# Mutating an antibody Fv against ribosomal protein bS6

This site on the gammaproteobacterial small ribosomal subunit protein bS6 posed a mixed chemical problem. It was largely helical, with acidic, basic and nonpolar side chains close together, so a binder had to cover greasy surface without stranding charges away from water. Structures and binding effects alike were computed and scored, not measured.

Target: MRHYEIVFLVHPDQSEQVPAMIERYRTAIESRDGTIHRLEDWGRRQLEYPINKVHKAHYVMMNIECDKEALEEITTAFRFNDAVIRNLVITRKAAITEASPLARPAKEERPAAPAPAPVADAPAAKETAATEG

Starting Fv: VH: QVQLVQSGAEMKKPGASVKVSCKASGYTFRTSYMHWVRQAPGQGLEWMGWIFPKKGDTNYAQKFQDWVTMTRDTSINTAYMELRLRSDDTAVYYCARLVVTFFVQYLPDWGQGTLVTVSS VL: DIQMTQSPSFLSASVGDRVTITCRASQGIGSDVAWYQQKPGKAPKLLIYAASSLYRGVPSRFGGSGSGTEFTLTISSLQPEDFATYYCQQLFTTPWTFGPGTKVEIK

Backbone model:
């Protein structure tokens, strides 16, 4: 078992799928006797540099403890999920449980509606958070 | 061979509670989610919720929130579903084991079902 | 919550017929669909998961297809033991929901 910090970026058009993705990944990690020490949904944020002409992404960060095989499955899942436009995996020496500076409830950049949820804001029609855990 | 063996049929009055057991064998109980699904006579299947045995945490469908309590005993590989009964809770109650990966999930193994009859 | 519907509700067919059952989700659910067979007095039996993957030990005459909002279960040549009720289920997000069922009867 080793400690990893994972940040993955979801295409903003797929932002409403993020709660379901988080649910699936949590269930899969825990079913392999892994542990999630911290998980933060940072919401849609402006990218410092465009990725494939996209200027925003929905960021998710997690600190997990799992074996090498589980990590390989996670990174493979990111590779096969077209909604995930970037991921970063960092090995850590210990569990990280304290909230990051970005842990506040999601702030949509603009243009969206305010709030929460999920983008609730944006509400625009397509943004629906359906999360069950 | 995975097996889920449930406790026997129960006959109850409205306002009583029932506790259905589901004893697991043939797989790692501690780290496998257990789901509960019910079926009223002549009706379809209705998901009630899950328990994760390692942590004991649960997720209930909102309809059952405040009425159901799911527990487990990892020393005997047994999950429990306790329901405070109303007159419309007559059903067969099933436990089912989750298999999950980062790509897919499914319920391959089901208990035989426990008929709970609620009559006034 | 995601609603699942099925058509038809009832199906009368002869041994050897090709049978198709359709399931629709109220929103996109990718391929997170399972199909079950249930006979009276028995627990549901998993046939198909991930919309199209045949569970082990299930006869190859069963097949599944679809993604997004529309899914089908096909029985290529109906056998006497296939007379049962069939349910779809979404496993995309909780609460998990089942279709209302399709009863397949002998003609």
């Amino acid at each position: 078992m080793r400690h990893y910090e994972i940040v993955f970026l979801v295409h903003p058009d797929q932002s409403e799928q993020v709660p379901a993705m988080i649910e699936r990944y949590r269930t899969a990690i825990e079913s392999r006797d892994g542990t999630i020490h911290r998980l933060e949904d940072w919401g849609r944020r402006q990218l410092e540099y465009p990725i494939n002409k996209v200027h925003k992404a929905h960021y998710v960060m997690m600190n997990i403890e799992c074996d090498k095989e589980a990590l390989e499955e996670i990174t493979t899942a990111f590779r096969f999920n077209d909604a995930v436009i970037r991921n970063l995996v960092i090995t850590r020496k210990a569990a990280i449980t304290e909230a990051s500076p970005l842990a506040r409830p999601a702030k949509e950049e603009r243009p969206a509606a305010p709030a929460p949820a999920p983008v609730a804001d944006a509400p625009a029609a397509k943004e629906t958070a359906a999360t069950e855990g | 061979q995975v097996q889920l063996v449930q406790s026997g049929a129960e006959m109850k009055k409205p306002g009583a509670s029932v506790k259905v057991s589901c004893k697991a064998s043939g797989y790692t109980f501690r780290t496998s989610y257990m789901h509960w699904v019910r079926q009223a006579p002549g009706q379809g299947l209705e998901w009630m919720g899950w328990i994760f045995p390692k942590k004991g945490d649960t997720n209930y469908a909102q309809k059952f929130q405040d009425w159901v309590t799911m527990t487990r005993d990892t020393s005997i590989n047994t999950a429990y579903m306790e329901l405070r009964l109303r007159s419309d809770d007559t059903a067969v109650y099933y436990c089912a084991r989750l298999v999950v990966t980062f790509f897919v999930q499914y319920l391959p193994d089901w208990g035989q079902g426990t008929l709970v009859t609620v009559s006034s | 919550d995601i609603q699942m519907t099925q058509s038809p509700s009832f199906l009368s067919a002869s041994v050897g017929d090709r049978v198709t059952i359709t399931c629709r989700a109220s929103q996109g659910i990718g391929s997170d669909v399972a199909w079950y067979q249930q006979k009276p007095g028995k627990a549901p039996k998993l046939l198909i998961y991930a919309a199209s993957s045949l569970y082990r030990g299930v006869p190859s005459r069963f097949g599944g297809s679809g993604s997004g909002t529309e899914f089908t279960l096909t029985i290529s040549s109906l056998q006497p033991e296939d007379f049962a009720t069939y349910y779809c289920q979404q496993l995309f997000t909780t609460p998990w929901t089942f279709g209302p069922g399709t009863k397949v009867e002998i003609k």

Numbering is sequential along each chain. Binder residues are marked VH or VL, and unmarked residues belong to the target.

At the start, VH Arg30 and VH Lys54 formed salt bridges with Asp33, VH Lys55 with Glu30, and VL Asp32 with Arg24. CDR-H3 lay across the helices, while CDR-L3 met Ala20 and Glu23. Each design was compared with the parent sequence, meaning the best so far.

## VH Arg30Tyr and VL Leu91Glu

The design with VH Arg30Tyr and VL Leu91Glu was predicted to bind worse and was dropped. The neutral tyrosine gave up the salt bridge with Asp33 and found no stable partner. VL Glu91, like the leucine, only grazed Arg24, and VL Thr93 lost its hydrogen bond to Glu23. Polar contacts were thus lost without replacement, which may explain the result.

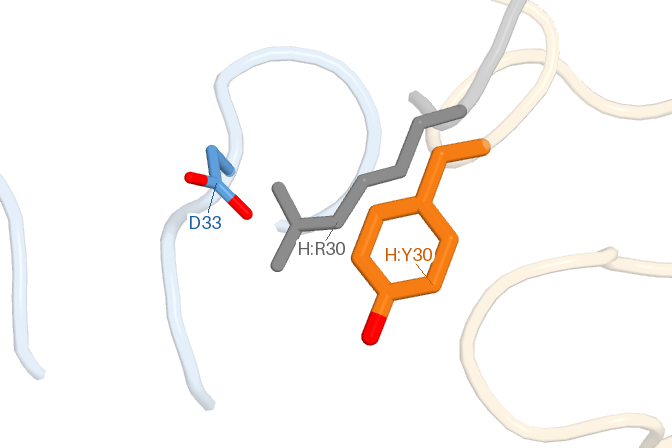
VH Arg30Tyr is shown near Asp33, with the old side chain gray, the new one orange and the target blue. Here and below, any dashes link polar atoms that lie close in one sampled model; some don't hold up in repeat predictions, and the text doesn't count them.

## VH Val104Tyr and VL Phe92Tyr

Combining VH Val104Tyr with VL Phe92Tyr gave a design superior by the score, which became the parent sequence. The valine had only brushed Arg24, whereas the larger tyrosine reached Glu127 in the target's probably flexible tail. VL Tyr92 kept the ring contact with Ala20. The pose shifted, and VL Leu91 gained a backbone hydrogen bond to Arg24. Neither mutation could be credited alone.

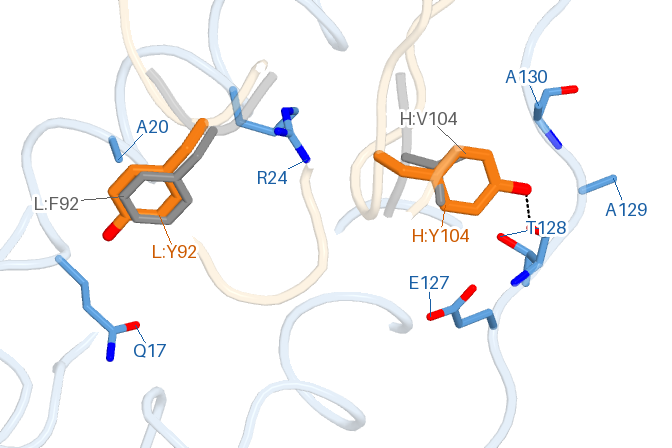
VH Val104Tyr and VL Phe92Tyr are shown with Ala20, Arg24 and Glu127.

## VH Thr31Tyr and VH Phe103Leu

With VH Thr31Tyr and VH Phe103Leu, predicted binding was far worse. VH Tyr31 still rested on Asp33 and added hydrogen bonds to it and, through the backbone, to Ser31. VH Leu103 retained Ala77 but lost Phe80 and the backbone bond to Arg24. As the pose moved, VH Arg30 parted from Asp33, and VH Gln105 and VL Leu91 lost their contacts with Arg24. The new bonds apparently could not offset these losses.

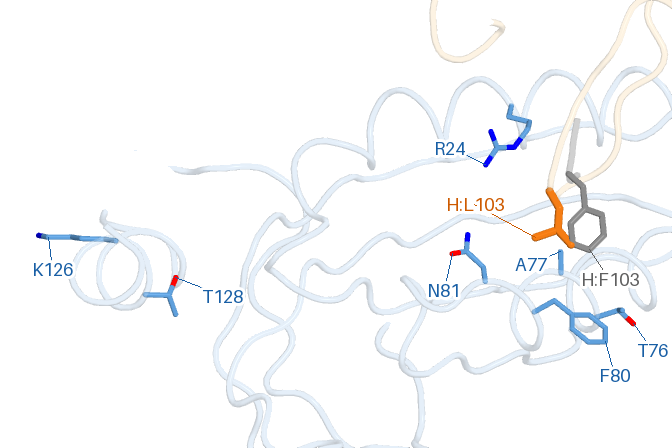
VH Phe103Leu is shown with Arg24, Thr76, Ala77 and Phe80.

## VH Phe102Ile and VH Tyr104Phe

VH Phe102Ile together with VH Tyr104Phe was inferior by the score. VH Phe102 had nestled among Tyr25, Ala28, Ile29, Arg32, Glu73, Ile74 and Ala77. In a shifted pose, isoleucine made backbone hydrogen bonds to Arg24 and Glu73 but missed Ile29, Arg32 and Ala77, suggesting that it filled this largely nonpolar pocket less well. VH Phe104, lacking the hydroxyl, left Glu127, and VH Phe103 left Phe80.

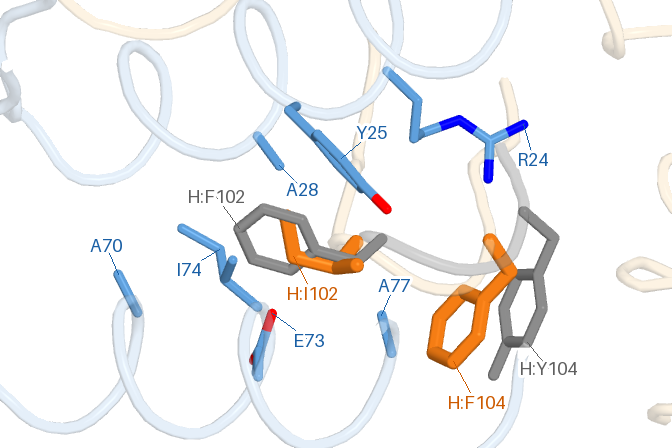
VH Phe102Ile and VH Tyr104Phe are shown with Arg24, Tyr25, Ala28, Glu73 and Ile74.

## VH Phe52His and VH Phe102Gln

The pair VH Phe52His and VH Phe102Gln was predicted to bind far worse. The model could not place this Fv reliably, so its contacts were unknown. Both mutations replaced phenylalanine with a more polar group, one against Glu30 and one in the pocket, where burying an amide would plausibly be costly.

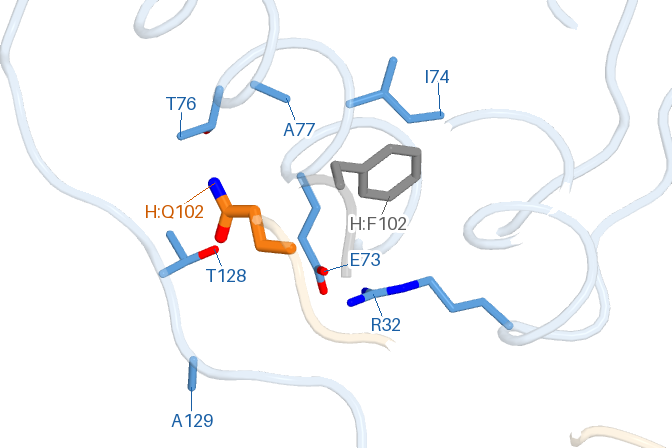
VH Phe102Gln is laid onto the parent's pose, near Arg32, Glu73, Ile74 and Ala77.

## VH Phe102Asp and VL Arg56Ala

A design carrying VH Phe102Asp and VL Arg56Ala was far inferior by the score. Aspartate lost the pocket packing and lay near Glu73, probably repelling it. In the altered pose, VH Phe103 moved onto Tyr25, Ala28 and Glu73, giving up Phe80 and its bond to Arg24, while VH Val100 left Thr27. VL Arg56 had only skimmed Glu132, so its loss seemed the lesser factor.

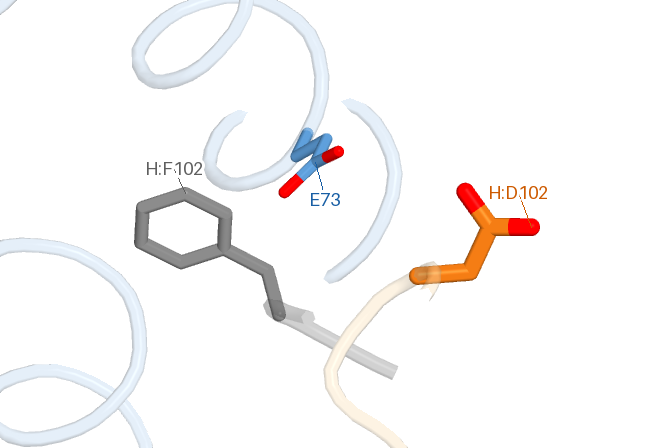
VH Phe102Asp is shown beside Glu73, with the parent laid onto the new pose.

## VH Tyr27Lys and VH Phe102Trp

Introducing VH Tyr27Lys and VH Phe102Trp weakened predicted binding. Tryptophan touched the same pocket residues as phenylalanine, VH position 27 had no lasting target contact in either form, and VH Thr31 gained packing against Ser31. The contacts did not explain the decline; a crowded pocket or a less well supported CDR-H1 were both possible.

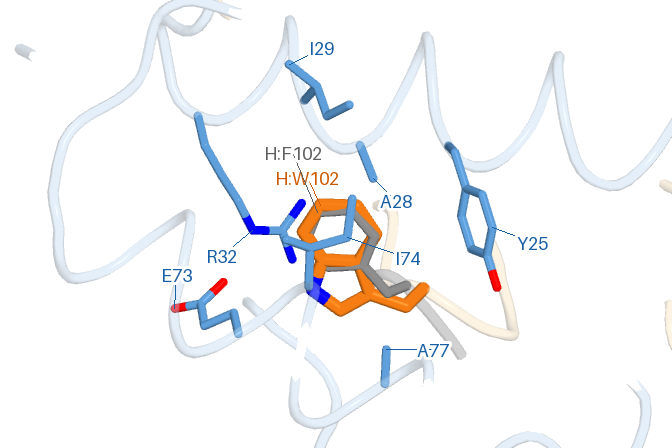
VH Phe102Trp is shown among Tyr25, Ala28, Ile29, Glu73 and Ile74.

## VH Tyr104Asn and VH Gln105His

For VH Tyr104Asn with VH Gln105His, the model predicted much worse binding. Histidine kept the glutamine's packing against Arg24 and added a hydrogen bond, but the short asparagine lost Glu127. The pose changed, breaking the bonds from VL Leu91 to Arg24 and from VL Thr93 and VL Thr94 to Glu23. A local gain in CDR-H3 thus appeared to be outweighed by a loosened CDR-L3.

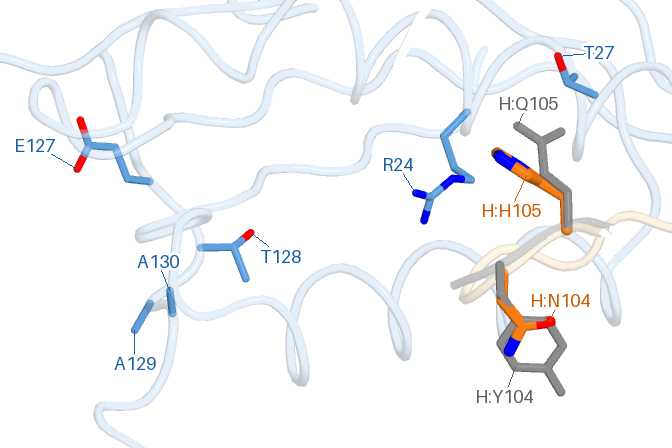
VH Tyr104Asn and VH Gln105His are shown with Arg24, Thr27 and Glu127.

## VH Phe103Ser and VH Tyr104Val

The score placed VH Phe103Ser with VH Tyr104Val below the parent sequence. Serine preserved the backbone bond to Arg24, which needs no particular side chain, but no longer covered Ala77 or Phe80. Restoring valine at VH position 104 removed the Glu127 contact, and VL Leu91 lost its bond to Arg24. Either mutation could have been responsible.

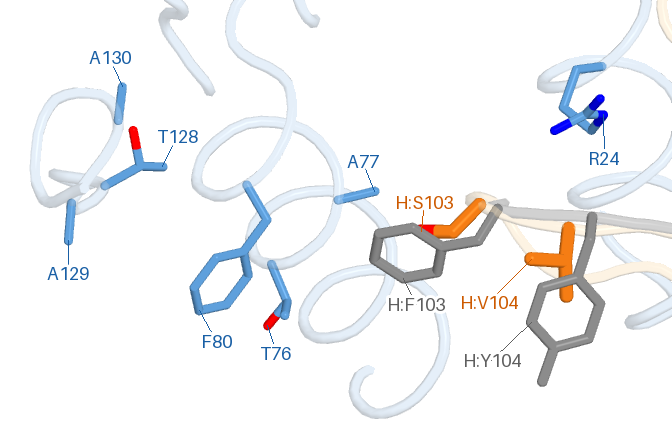
VH Phe103Ser and VH Tyr104Val are shown with Arg24, Ala77 and Phe80.

## VH Lys54Arg and VH Phe102Asn

Predicted binding fell sharply with VH Lys54Arg and VH Phe102Asn. No dependable pose emerged. Arginine conserved the charge that had paired with Asp33, whereas asparagine offered the pocket a small polar amide in place of a ring, making it the likelier cause.

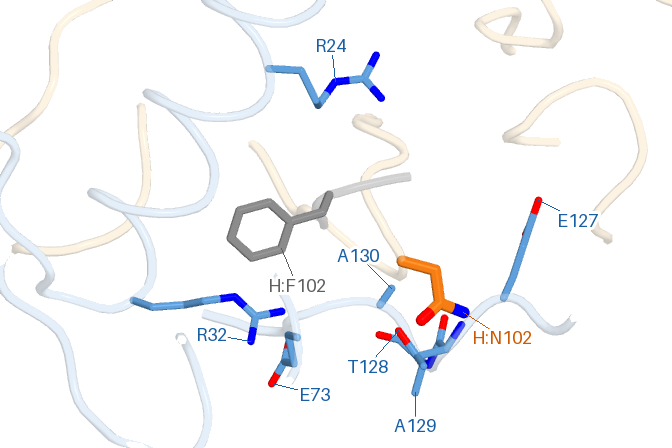
VH Phe102Asn is laid onto the parent's pose, near Arg24, Arg32 and Glu73.

## VH Arg97Ser and VL Thr93Leu

The design with VH Arg97Ser and VL Thr93Leu was predicted to bind better and became the new parent sequence. Leucine traded the threonine's hydrogen bond to Glu23 for packing against Pro19 and Ala20. Covering these nonpolar residues may have been worth more than a bond that competed with water. VH position 97 had no steady target contact before or after, but could have acted through the shape of CDR-H3. Elsewhere, VH Tyr33 gained packing against Glu30 and VH Phe102 lost Ala77.

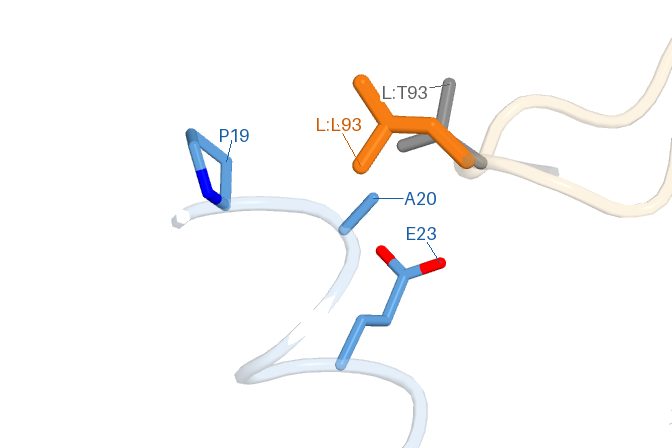
VL Thr93Leu is shown with Pro19, Ala20 and Glu23.

## VH Phe52Leu and VH Tyr104Leu

Against this parent, VH Phe52Leu with VH Tyr104Leu was inferior by the score. VH Leu52 still lay against Glu30. VH Tyr104 had by now left Glu127 and only brushed Arg24, as did its replacement. VH Lys54 gained a hydrogen bond to the Asp33 backbone, while VL Leu91 lost its bond to Arg24. These small changes explained little, although the rings may have helped to position their loops.

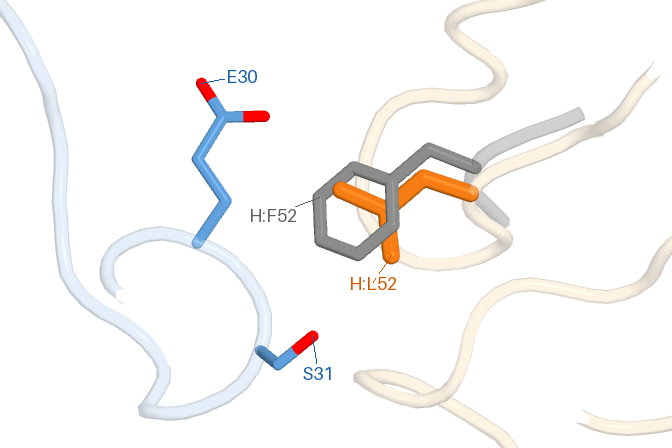
VH Phe52Leu is shown with Glu30 and Ser31.

## VH Tyr33Asn and VH Phe103Glu

VH Tyr33Asn with VH Phe103Glu left predicted binding about unchanged, and the parent sequence was retained. Asparagine gave up the packing against Thr27 and Glu30, and glutamate only grazed Arg24, Ala77 and Phe80. VH Gln105 and VL Leu91 also lost their Arg24 contacts, and VH Asp57 approached the like-charged Glu30. VH Thr31 did gain packing and a backbone bond at Ser31, but the contacts hardly accounted for such tolerance. Neither ring appeared indispensable.

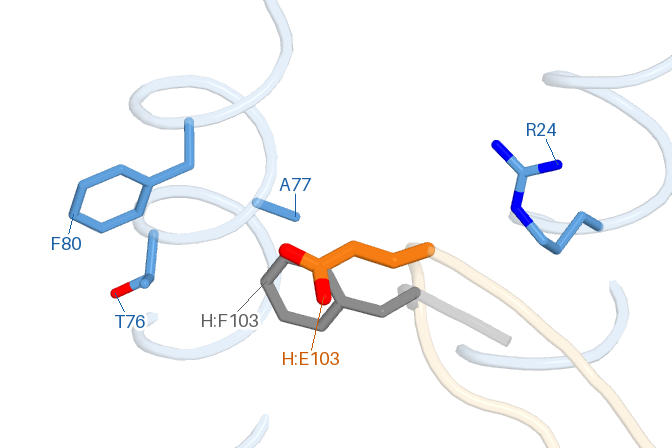
VH Phe103Glu is shown with Arg24, Thr76, Ala77 and Phe80.

## VH Tyr33Leu and VH Lys54His

Pairing VH Tyr33Leu with VH Lys54His gave a design far inferior by the score. Its placement on the target was too uncertain to interpret. Histidine, shorter and mostly uncharged, would be a poor substitute in the salt bridge with Asp33. Because asparagine had been tolerated at VH position 33, loss of that ring alone seemed an insufficient explanation.

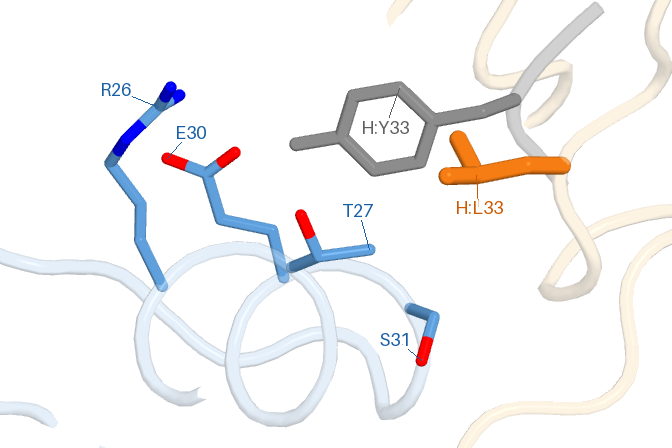
VH Tyr33Leu is shown with Arg26, Thr27, Glu30 and Ser31.

## VH Phe102Leu and VH Gln105Arg

With VH Phe102Leu and VH Gln105Arg, the Fv was predicted to bind much worse. Leucine kept most pocket contacts and gained packing and a backbone bond at Arg24, but missed Ile29. VH Arg105 still lay against Arg24, now bringing like charges together. The pose shifted: VH Val100 left Ala28, VH Phe103 lost its bond to Arg24, VH Tyr33 exchanged packing for a hydrogen bond at Glu30, and VH Asp57 neared that same acid. Repulsion and poorer filling probably both contributed.

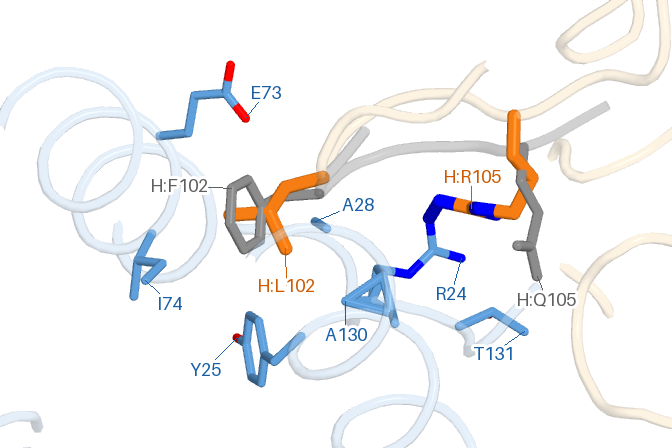
VH Phe102Leu and VH Gln105Arg are shown with Arg24, Tyr25, Ala28, Glu73 and Ile74.

## Resulting design

The best design carried VH Arg97Ser, VH Val104Tyr, VL Phe92Tyr and VL Thr93Leu. It was predicted to bind better than the starting Fv, with a confidently modelled interface.

Final Fv: VH: QVQLVQSGAEMKKPGASVKVSCKASGYTFRTSYMHWVRQAPGQGLEWMGWIFPKKGDTNYAQKFQDWVTMTRDTSINTAYMELRLRSDDTAVYYCASLVVTFFYQYLPDWGQGTLVTVSS VL: DIQMTQSPSFLSASVGDRVTITCRASQGIGSDVAWYQQKPGKAPKLLIYAASSLYRGVPSRFGGSGSGTEFTLTISSLQPEDFATYYCQQLYLTPWTFGPGTKVEIK

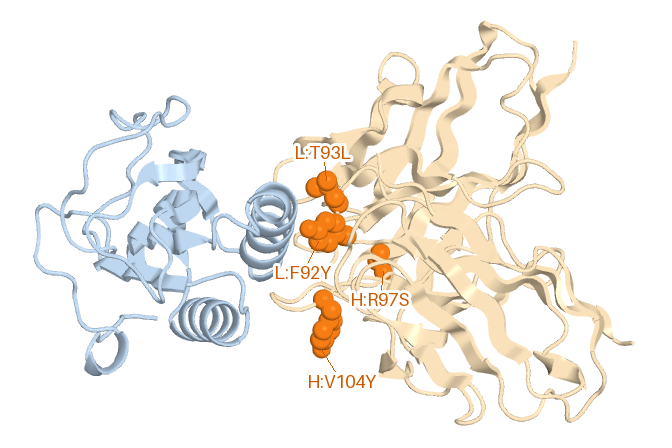
The final complex is shown with the target pale blue, the binder pale orange and the mutated side chains as orange spheres.

## What the predictions favored

Because mutations came in pairs, preferences at single positions remained inferences. The clearest was for phenylalanine at VH position 102, in the pocket lined by Tyr25, Ala28, Ile29, Glu73 and Ile74. Every design replacing it was inferior, and polar or acidic replacements always accompanied large predicted losses.

Around this anchor, the predictions favored positive charges at VH positions 30, 54 and 55, facing Asp33 and Glu30, although VH Lys55 was never varied. Arg24 was met by VL Asp32, neutral VH Gln105 and backbone bonds from VH Phe103 and VL Leu91. In CDR-L3, the favored arrangement had VL Tyr92 and VL Leu93 covering the Pro19 and Ala20 patch, with VL Thr94 bonded to Glu23. Designs that removed VH Phe52 or VH Tyr104 were inferior, whereas VH Tyr33 and VH Phe103 could be replaced in one combination.

The predictions argued against placing an acid beside Glu73 or a base beside Arg24, removing the charges facing Asp33, and gaining a local hydrogen bond at the cost of contacts elsewhere in the interface.